Reading a minibinder interface on a DUF86 protein

A phenylalanine projects from a helix of the target, a DUF86 domain-containing protein from Thermococcus, and the starting 64-residue minibinder lays its third and fourth helices against that ring. All structures here are computer models, and every effect on binding is predicted from them rather than measured.

Target sequence: MEYEEVLKSVRLIMEGMPASVEEFKSMGLARDGVYKRLEFAIGVVLDGLSELAREHDIIALSYKEIVEGLSEKGVIPESVADKAIFLAQLREVLIYDYDLVNDEMAFRDMDEYLEFIETVLDFLEGSR

Starting binder: MSLKEMIEEFSKMSYEEQEEFIRKQGERGAELLIALIFAGKSKLSPKELLKILSEIRKEAKKEQ

The two are predicted to dock like this:
């Protein structure tokens, strides 16, 4: 498991976040670095859920379907499933719809994104 | 109406209007709801939105 890589990315994001939204909007390419680290950390967590799903004979084509299958089988709690689906959609936007990313929204909500990542990661670590 | 137009209309809603809109969508609208968050127009936080989703699911189970 790449738990250390997720924790490193979370730390780098926290270190990269400025004190104000105005600073965040003016960071240029450094802001792209924050978003890349966020996308990477989510990807590692979702891959961990995909591995767990395979152990439970869940065959699915999307992270959303993987997470829903795990929840339906009672492998993960509904609260963890909700956070994982949220993260999957966030990652989709970061990869495929980057022009829709709102910097003010991301600044406002970044701590919650990181908390969701850590919640899913902690669950995965405990389920090993 | 296109997804972009729906996002624009959602962005004009007050906090209370957004909450009511989300509850009206039910479980069917969960994916649309998450997309609306990331279009940058939600006045509700991620935690508030997930709490509403949880309440919707809980109510649906009670009516079985």
């Amino acid at each position: 498991m790449e738990y250390e890589e997720v924790l490193k990315s979370v730390r780098l994001i926290m270190e990269g976040m400025p004190a104000s939204v105005e600073e965040f909007k003016s960071m240029g390419l450094a802001r792209d670095g924050v978003y890349k680290r966020l996308e990477f950390a989510i990807g590692v967590v979702l891959d961990g859920l995909s591995e767990l799903a395979r152990e439970h004979d869940i065959i699915a084509l999307s992270y959303k379907e993987i997470v829903e299958g795990l929840s339906e089988k009672g492998v993960i709690p509904e609260s963890v499933a909700d956070k994982a689906i949220f993260l999957a959609q966030l990652r989709e936007v970061l990869i495929y719809d980057y022009d829709l990313v709102n910097d003010e929204m991301a600044f406002r909500d970044m701590d919650e994104y990181l908390e969701f990542i850590e919640t899913v990661l902690d669950f995965l670590e405990g389920s090993r | 109406m296109s997804l972009k137009e729906m996002i624009e209309e959602f962005s004009k809603m007050s906090y209370e209007e957004q909450e009511e809109f989300i509850r009206k969508q039910g479980e069917r609208g969960a994916e649309l709801l998450i997309a609306l968050i990331f279009a940058g127009k939600s006045k509700l936080s991620p935690k508030e939105l997930l709490k509403i989703l949880s309440e919707i699911r809980k109510e649906a189970k009670k009516e079985q």

Each trial makes substitutions in the reference, the best binder so far, beginning with this one.

Problem. Binder Phe38, in the third helix, rests against that phenylalanine, Phe86, and against target Gln89, Leu90, Val93 and Tyr113. What does Phe38Ile do?

Solution. It greatly outperforms the start in silico and becomes the reference. Ile38 touches target Leu90, Val93 and Val101, and its backbone hydrogen-bonds to that of Asn102. Binder Leu3 also reaches target Leu100. The smaller side chain may let the helix settle more closely.

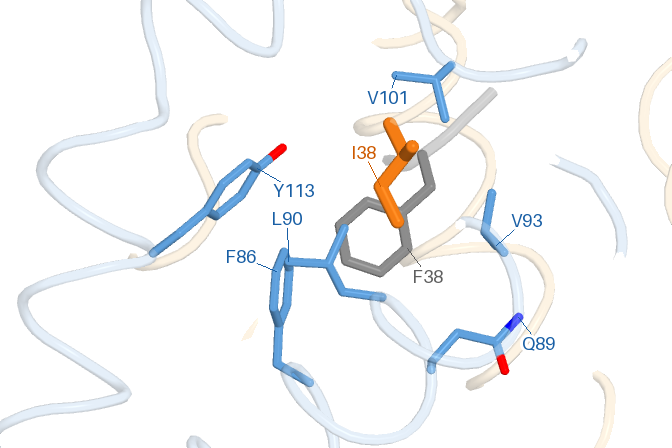
Phe38Ile near target Phe86, Leu90 and Val93, with the old side chain gray, the new one orange and target residues blue. Throughout, dashed lines are the polar contacts of just the one model drawn; some don't hold up in repeat predictions, and the text doesn't count them.

Problem. Binder Ile34 touches target Phe86 and Gln89, binder Gly40 grazes target Asn102 and Met105, and binder Pro46 nestles among target Phe86, Asp109, Glu112, Tyr113 and Phe116. How do Ile34Leu, Gly40Thr and Pro46Leu fare together?

Solution. The predicted effect is strongly negative, and the reference stands. The model cannot place this binder reliably, so contacts offer no explanation.

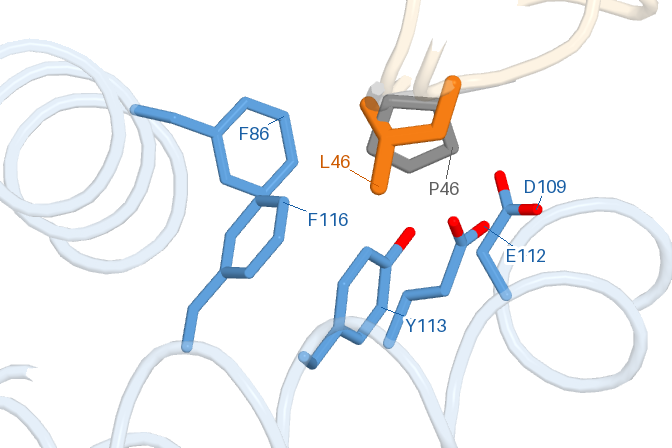
Pro46Leu among target Phe86, Tyr113 and Phe116.

Problem. Binder Ala39, at the end of the third helix, only brushes target Leu100 and Asn102. What follows from Ala39Ser?

Solution. It is predicted to be advantageous and is carried forward. Ser39 sits against target Leu100, and this closer contact may matter more than the hydroxyl itself.

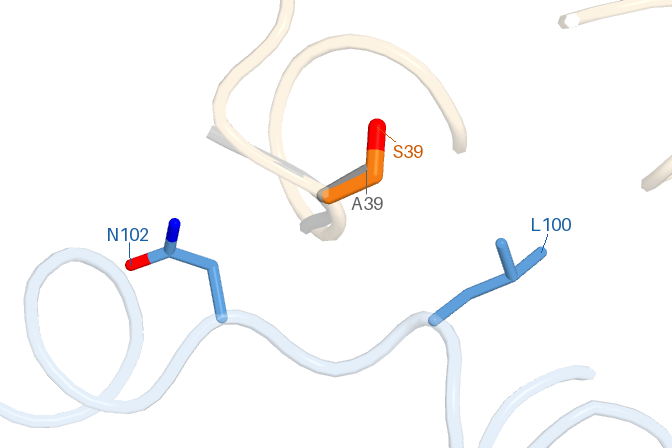
Ala39Ser beside target Leu100 and Asn102.

Problem. Binder Lys58, in the fourth helix, has no lasting contact with the target. Does reversing its charge with Lys58Glu matter?

Solution. The prediction hardly moves, so lysine stays. Glu58 lies near the similarly charged target Glu78, apparently at little cost.

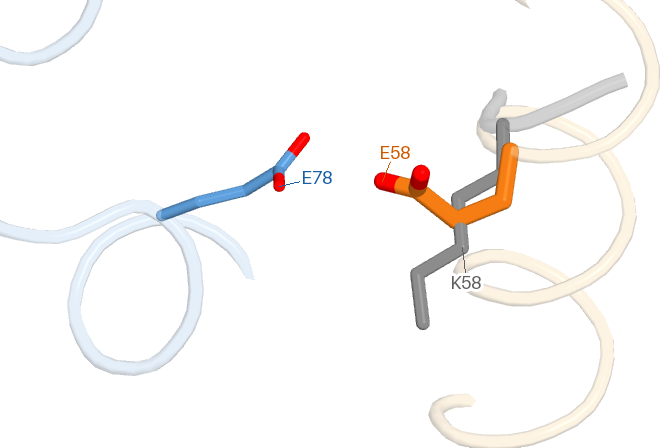
Lys58Glu near target Glu78.

Problem. Binder Ser39 leans on target Leu100. What does the extra methyl group of Ser39Thr bring?

Solution. It is predicted to be tolerated, without gain, and the reference keeps serine. Thr39 still meets target Leu100, which may be why little changes, although binder Lys4 loses a salt bridge to target Asp99.

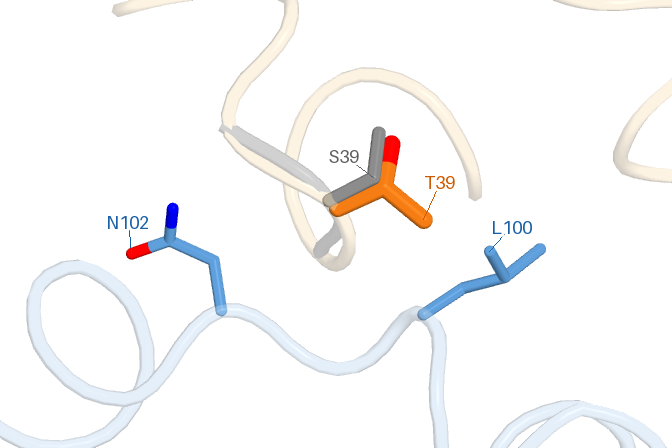
Ser39Thr beside target Leu100 and Asn102.

Problem. Binder Leu44, in the loop before the fourth helix, shares a backbone hydrogen bond with target Arg108. What happens with Leu44Tyr?

Solution. The variant underperforms in silico and is set aside. Tyr44 finds no stable partner, and the hydrogen bond disappears. The ring probably alters how the loop lies, which is how a side chain can affect a backbone contact.

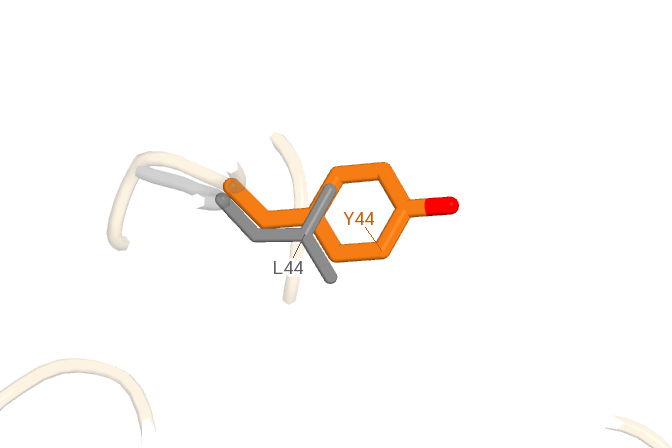
Leu44Tyr, with no target residue near enough to be drawn.

Problem. Binder Ala35 grazes target Gln89. Binder Lys43 touches target Met105 and, like its neighbor Leu44, has a backbone hydrogen bond with target Arg108. What of Ala35Leu, Lys43Tyr and Leu44Gln together?

Solution. The set is computed to be highly unfavorable and is dropped. Gln44 keeps its bond, but Tyr43 only skims target Arg108, and Leu35 adds little contact. Binder Ser39 also leaves target Leu100. These losses may explain the result, though no single substitution can be blamed.

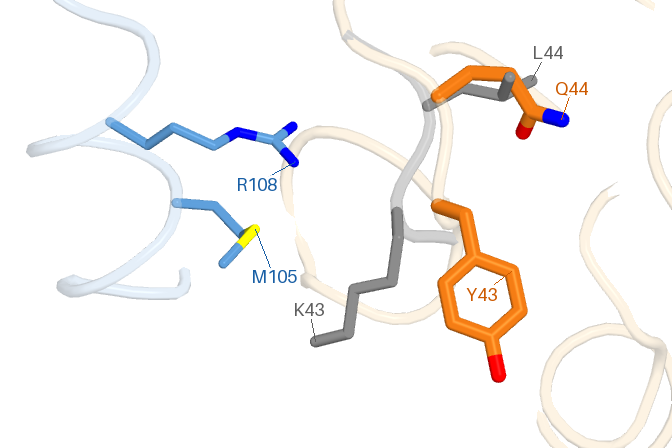
Lys43Tyr and Leu44Gln near target Met105 and Arg108.

Problem. Binder Leu50, in the fourth helix, lies against target Asp82, Lys83, Phe86 and Phe116. How does Leu50His compare?

Solution. It underperforms badly in silico, so leucine remains. The binder shifts on the target, and His50 makes only glancing contact with target Phe86 and Glu112. A polar ring seems a poor replacement for leucine on this partly aromatic surface.

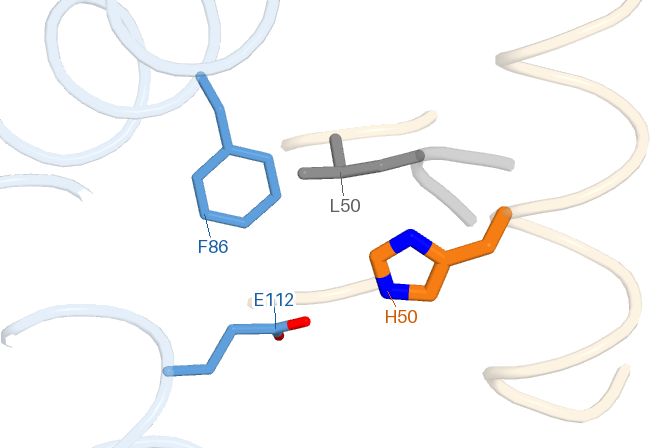
Leu50His near target Phe86 and Glu112, with the old binder laid onto the new pose.

Problem. Take the same binder Leu50, between target Asp82, Lys83 and the phenylalanines. What does Leu50Trp do?

Solution. The predicted effect is negative, though milder than with histidine, and the reference holds. Trp50 touches target Phe86, Glu112 and Phe116 but leaves Asp82 and Lys83, while binder Lys43 and Leu44 lose their bonds to target Arg108. Tryptophan plausibly preserves some hydrophobic contact, but its bulk disturbs the loop.

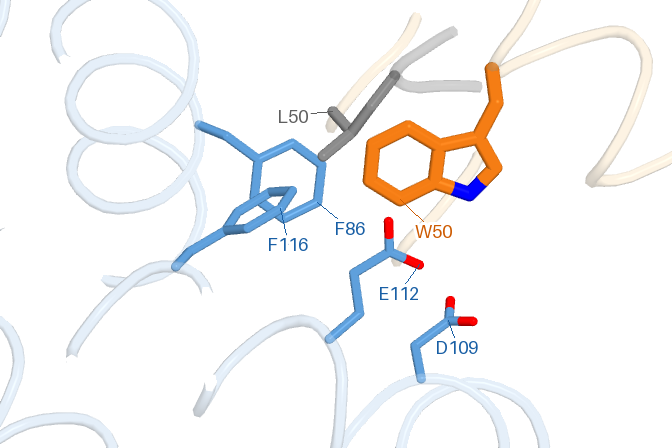
Leu50Trp near target Phe86, Glu112 and Phe116, with the old binder laid onto the new pose.

Problem. Binder Glu31, in the third helix, forms a salt bridge with target Lys64 and meets target Gln89 through packing and a backbone hydrogen bond. What comes of Glu31Asn?

Solution. The two designs are about level in silico, and glutamate stays. Asn31 touches and hydrogen-bonds to both partners, suggesting that a neutral polar group can stand in for the charge.

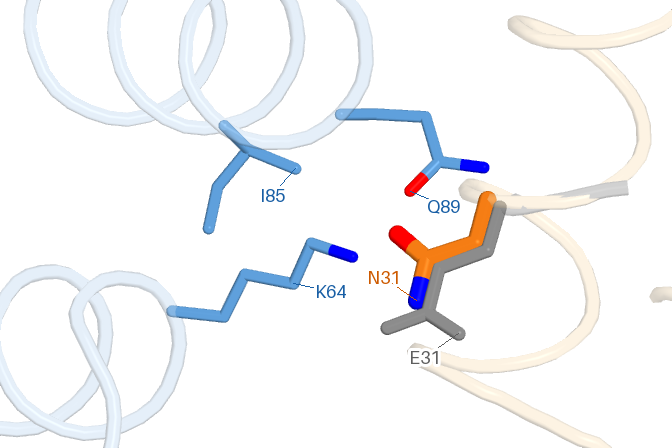
Glu31Asn with target Lys64, Ile85 and Gln89.

Problem. Binder Ile38 contacts target Leu90, Val93, Val101 and Asn102, binder Pro46 sits among the target's aromatic rings, and binder Lys61 pairs with target Glu78. How do Ile38Trp, Pro46Tyr and Lys61Arg fare?

Solution. Together they are predicted to be severely damaging, and none is kept. No dependable arrangement of the complex emerges. Crowding by the large new rings is possible, but there are no contacts to confirm it.

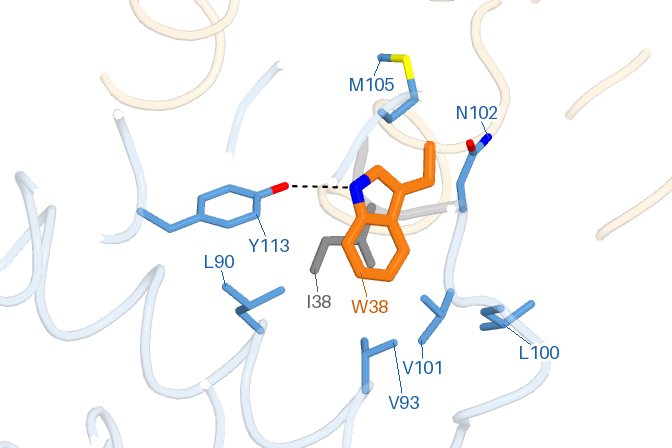
Ile38Trp among target Leu90, Val93, Val101 and Tyr113.

Problem. Binder Lys61, near the end of the chain, forms a salt bridge with target Glu78. What is the effect of Lys61Thr?

Solution. The computed effect is neutral, leaving the reference as it is. Thr61 makes no regular contact, so the bridge appears dispensable, as exposed ion pairs often are.

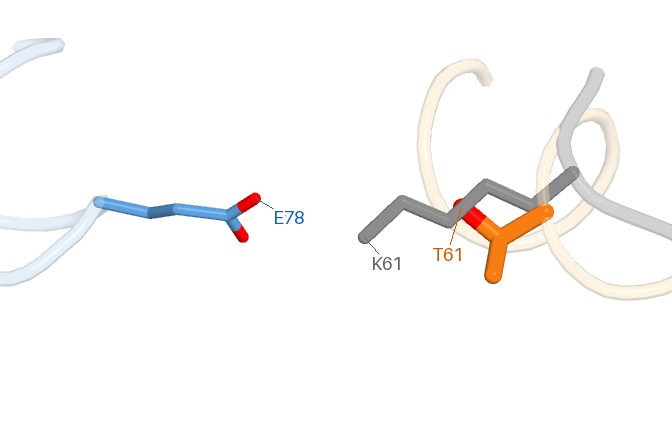
Lys61Thr near target Glu78.

Problem. Binder Ile34, in the third helix, presses against target Ile85, Phe86 and Gln89. How does the site respond to Ile34Tyr?

Solution. The substitution is computed to be very unfavorable and is discarded. Tyr34 has the same neighbors, but packing is lost between binder Glu31 and target Gln89, and between binder Ile38 and target Val101. The longer side chain may unseat the helix on either side.

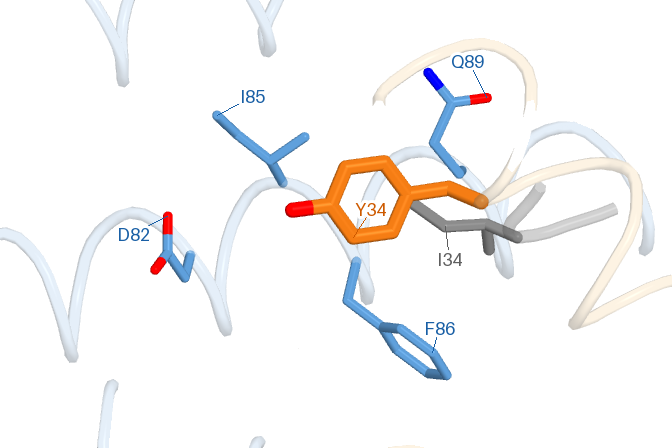
Ile34Tyr against target Ile85, Phe86 and Gln89.

Problem. Binder Ile37, in the same helix, lightly touches target Met105, Arg108 and Asp109. What does Ile37Asp do?

Solution. The predicted effect is large and negative, so isoleucine stays. Asp37 gains a salt bridge to target Arg108 and a hydrogen bond to target Tyr113, but lies close to target Asp109. Repulsion and the cost of stripping water from a carboxylate probably outweigh the new bonds.

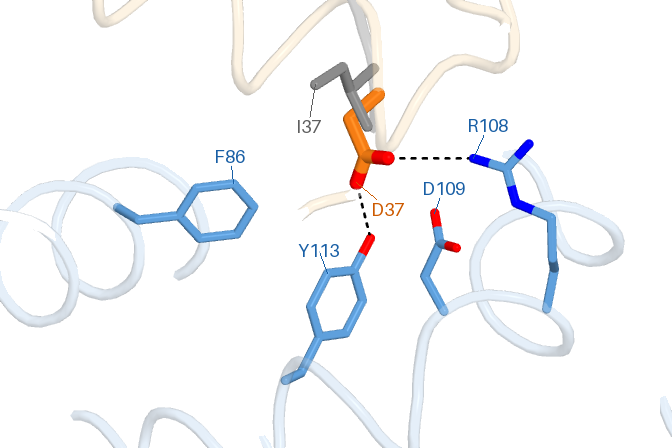
Ile37Asp near target Arg108, Asp109 and Tyr113.

Problem. Binder Glu27, in a loop, has a backbone hydrogen bond with target Lys64 and lies near target Glu68. Binder Pro46 occupies its aromatic niche, and binder Lys61 pairs with target Glu78. What about Glu27Phe, Pro46Gln and Lys61Arg?

Solution. This variant underperforms by a wide margin in silico and is not kept. Phe27 grazes target Glu68, Arg61 retains the bridge, and Gln46 trades proline's packing for a hydrogen bond to target Glu112. Loop bonds to target Arg108 vanish too. Losing proline is a likely cause, but this trial does not isolate it.

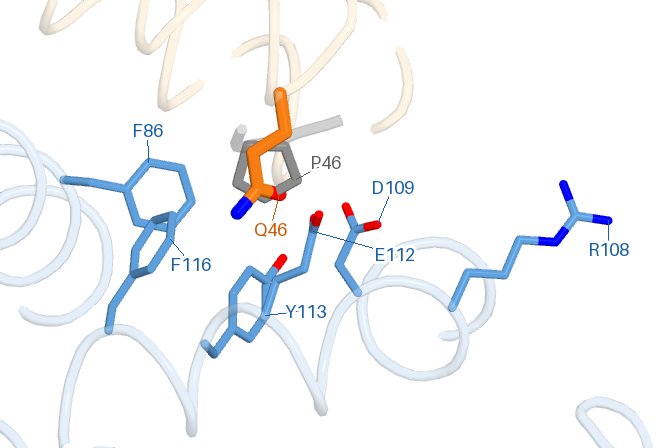
Pro46Gln among target Phe86, Glu112, Tyr113 and Phe116.

Problem. Binder Ser39 rests on target Leu100, while binder Lys41 in the loop and Ser54 in the fourth helix have no steady partners. What do Ser39Ala, Lys41Asn and Ser54Lys do together?

Solution. They are computed to be highly favorable and give the new reference. Ala39 still meets target Leu100, Asn41 brushes target Asn102 and Met105, and Lys54 just reaches target Glu78. Binder Gly40, Ser42 and Ser45 gain hydrogen bonds to target Asn102, Arg108 and Glu112, respectively. A better-seated loop may explain the gain, for which no one substitution can take credit.

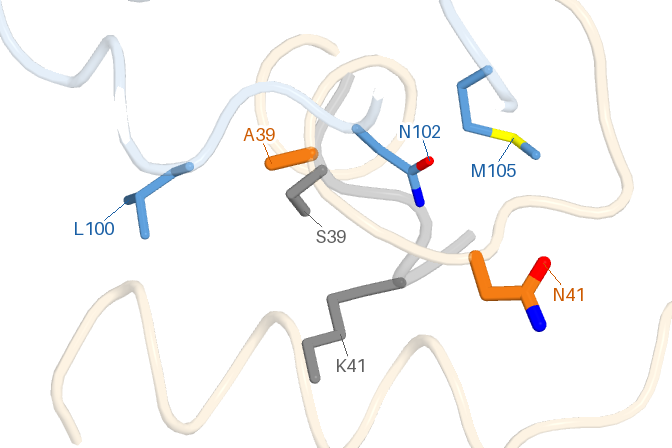
Ser39Ala and Lys41Asn near target Leu100, Asn102 and Met105.

Problem. Binder Ile38 now touches target Leu90 and Val93 and keeps its backbone bond with target Asn102. What follows from Ile38Ser?

Solution. It is predicted to be very damaging, and the reference is unchanged. Ser38 contacts target Phe86, Leu90 and Tyr113 but gives up Val93 and Asn102, and binder Leu3 leaves target Leu100. Serine is probably too small and polar for a site where isoleucine also fits better than phenylalanine.

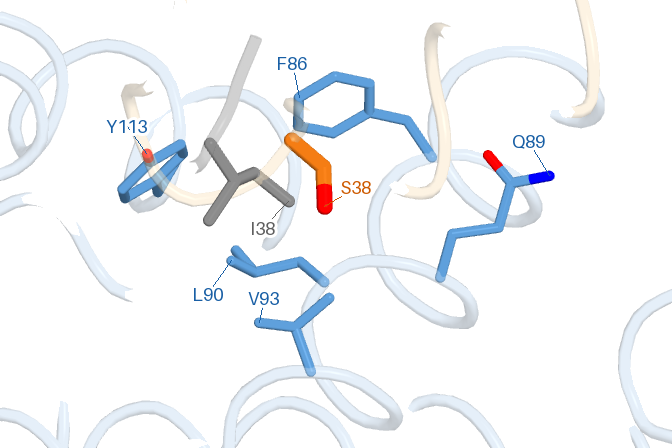
Ile38Ser among target Phe86, Leu90, Val93 and Tyr113.

The best design overall carries Phe38Ile, Lys41Asn and Ser54Lys, with position 39 back at alanine. It far outperforms the start in silico, and its interface is modelled with confidence.

Final binder: MSLKEMIEEFSKMSYEEQEEFIRKQGERGAELLIALIIAGNSKLSPKELLKILKEIRKEAKKEQ

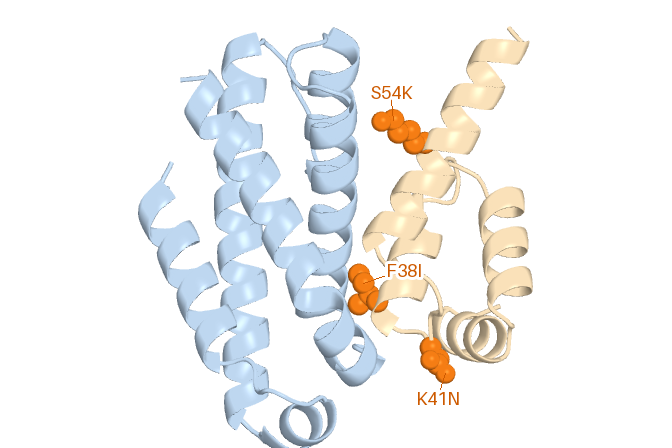
The final complex, with the target pale blue, the binder pale orange and side chains that differ from the start as orange spheres.

What, then, does this target want? The predictions favor compact hydrophobic side chains around its Phe86: binder Ile34 against target Ile85 and Phe86, binder Ile38 against target Leu90 and Val93, and binder Leu50 against target Phe116. Binder Pro46 seems to belong with them, although it is only ever replaced alongside other residues. They also favor a small residue at binder position 39, beside target Leu100, and a loop that hydrogen-bonds to target Asn102, Arg108 and Glu112. The charges at binder positions 31, 58 and 61 appear negotiable.

The predictions argue against aromatic rings at binder positions 34, 38, 44 and 50, serine at 38 and aspartate at 37. A substitution that makes new contacts of its own can still be computed to be unfavorable, so each is best judged by what happens across the whole interface.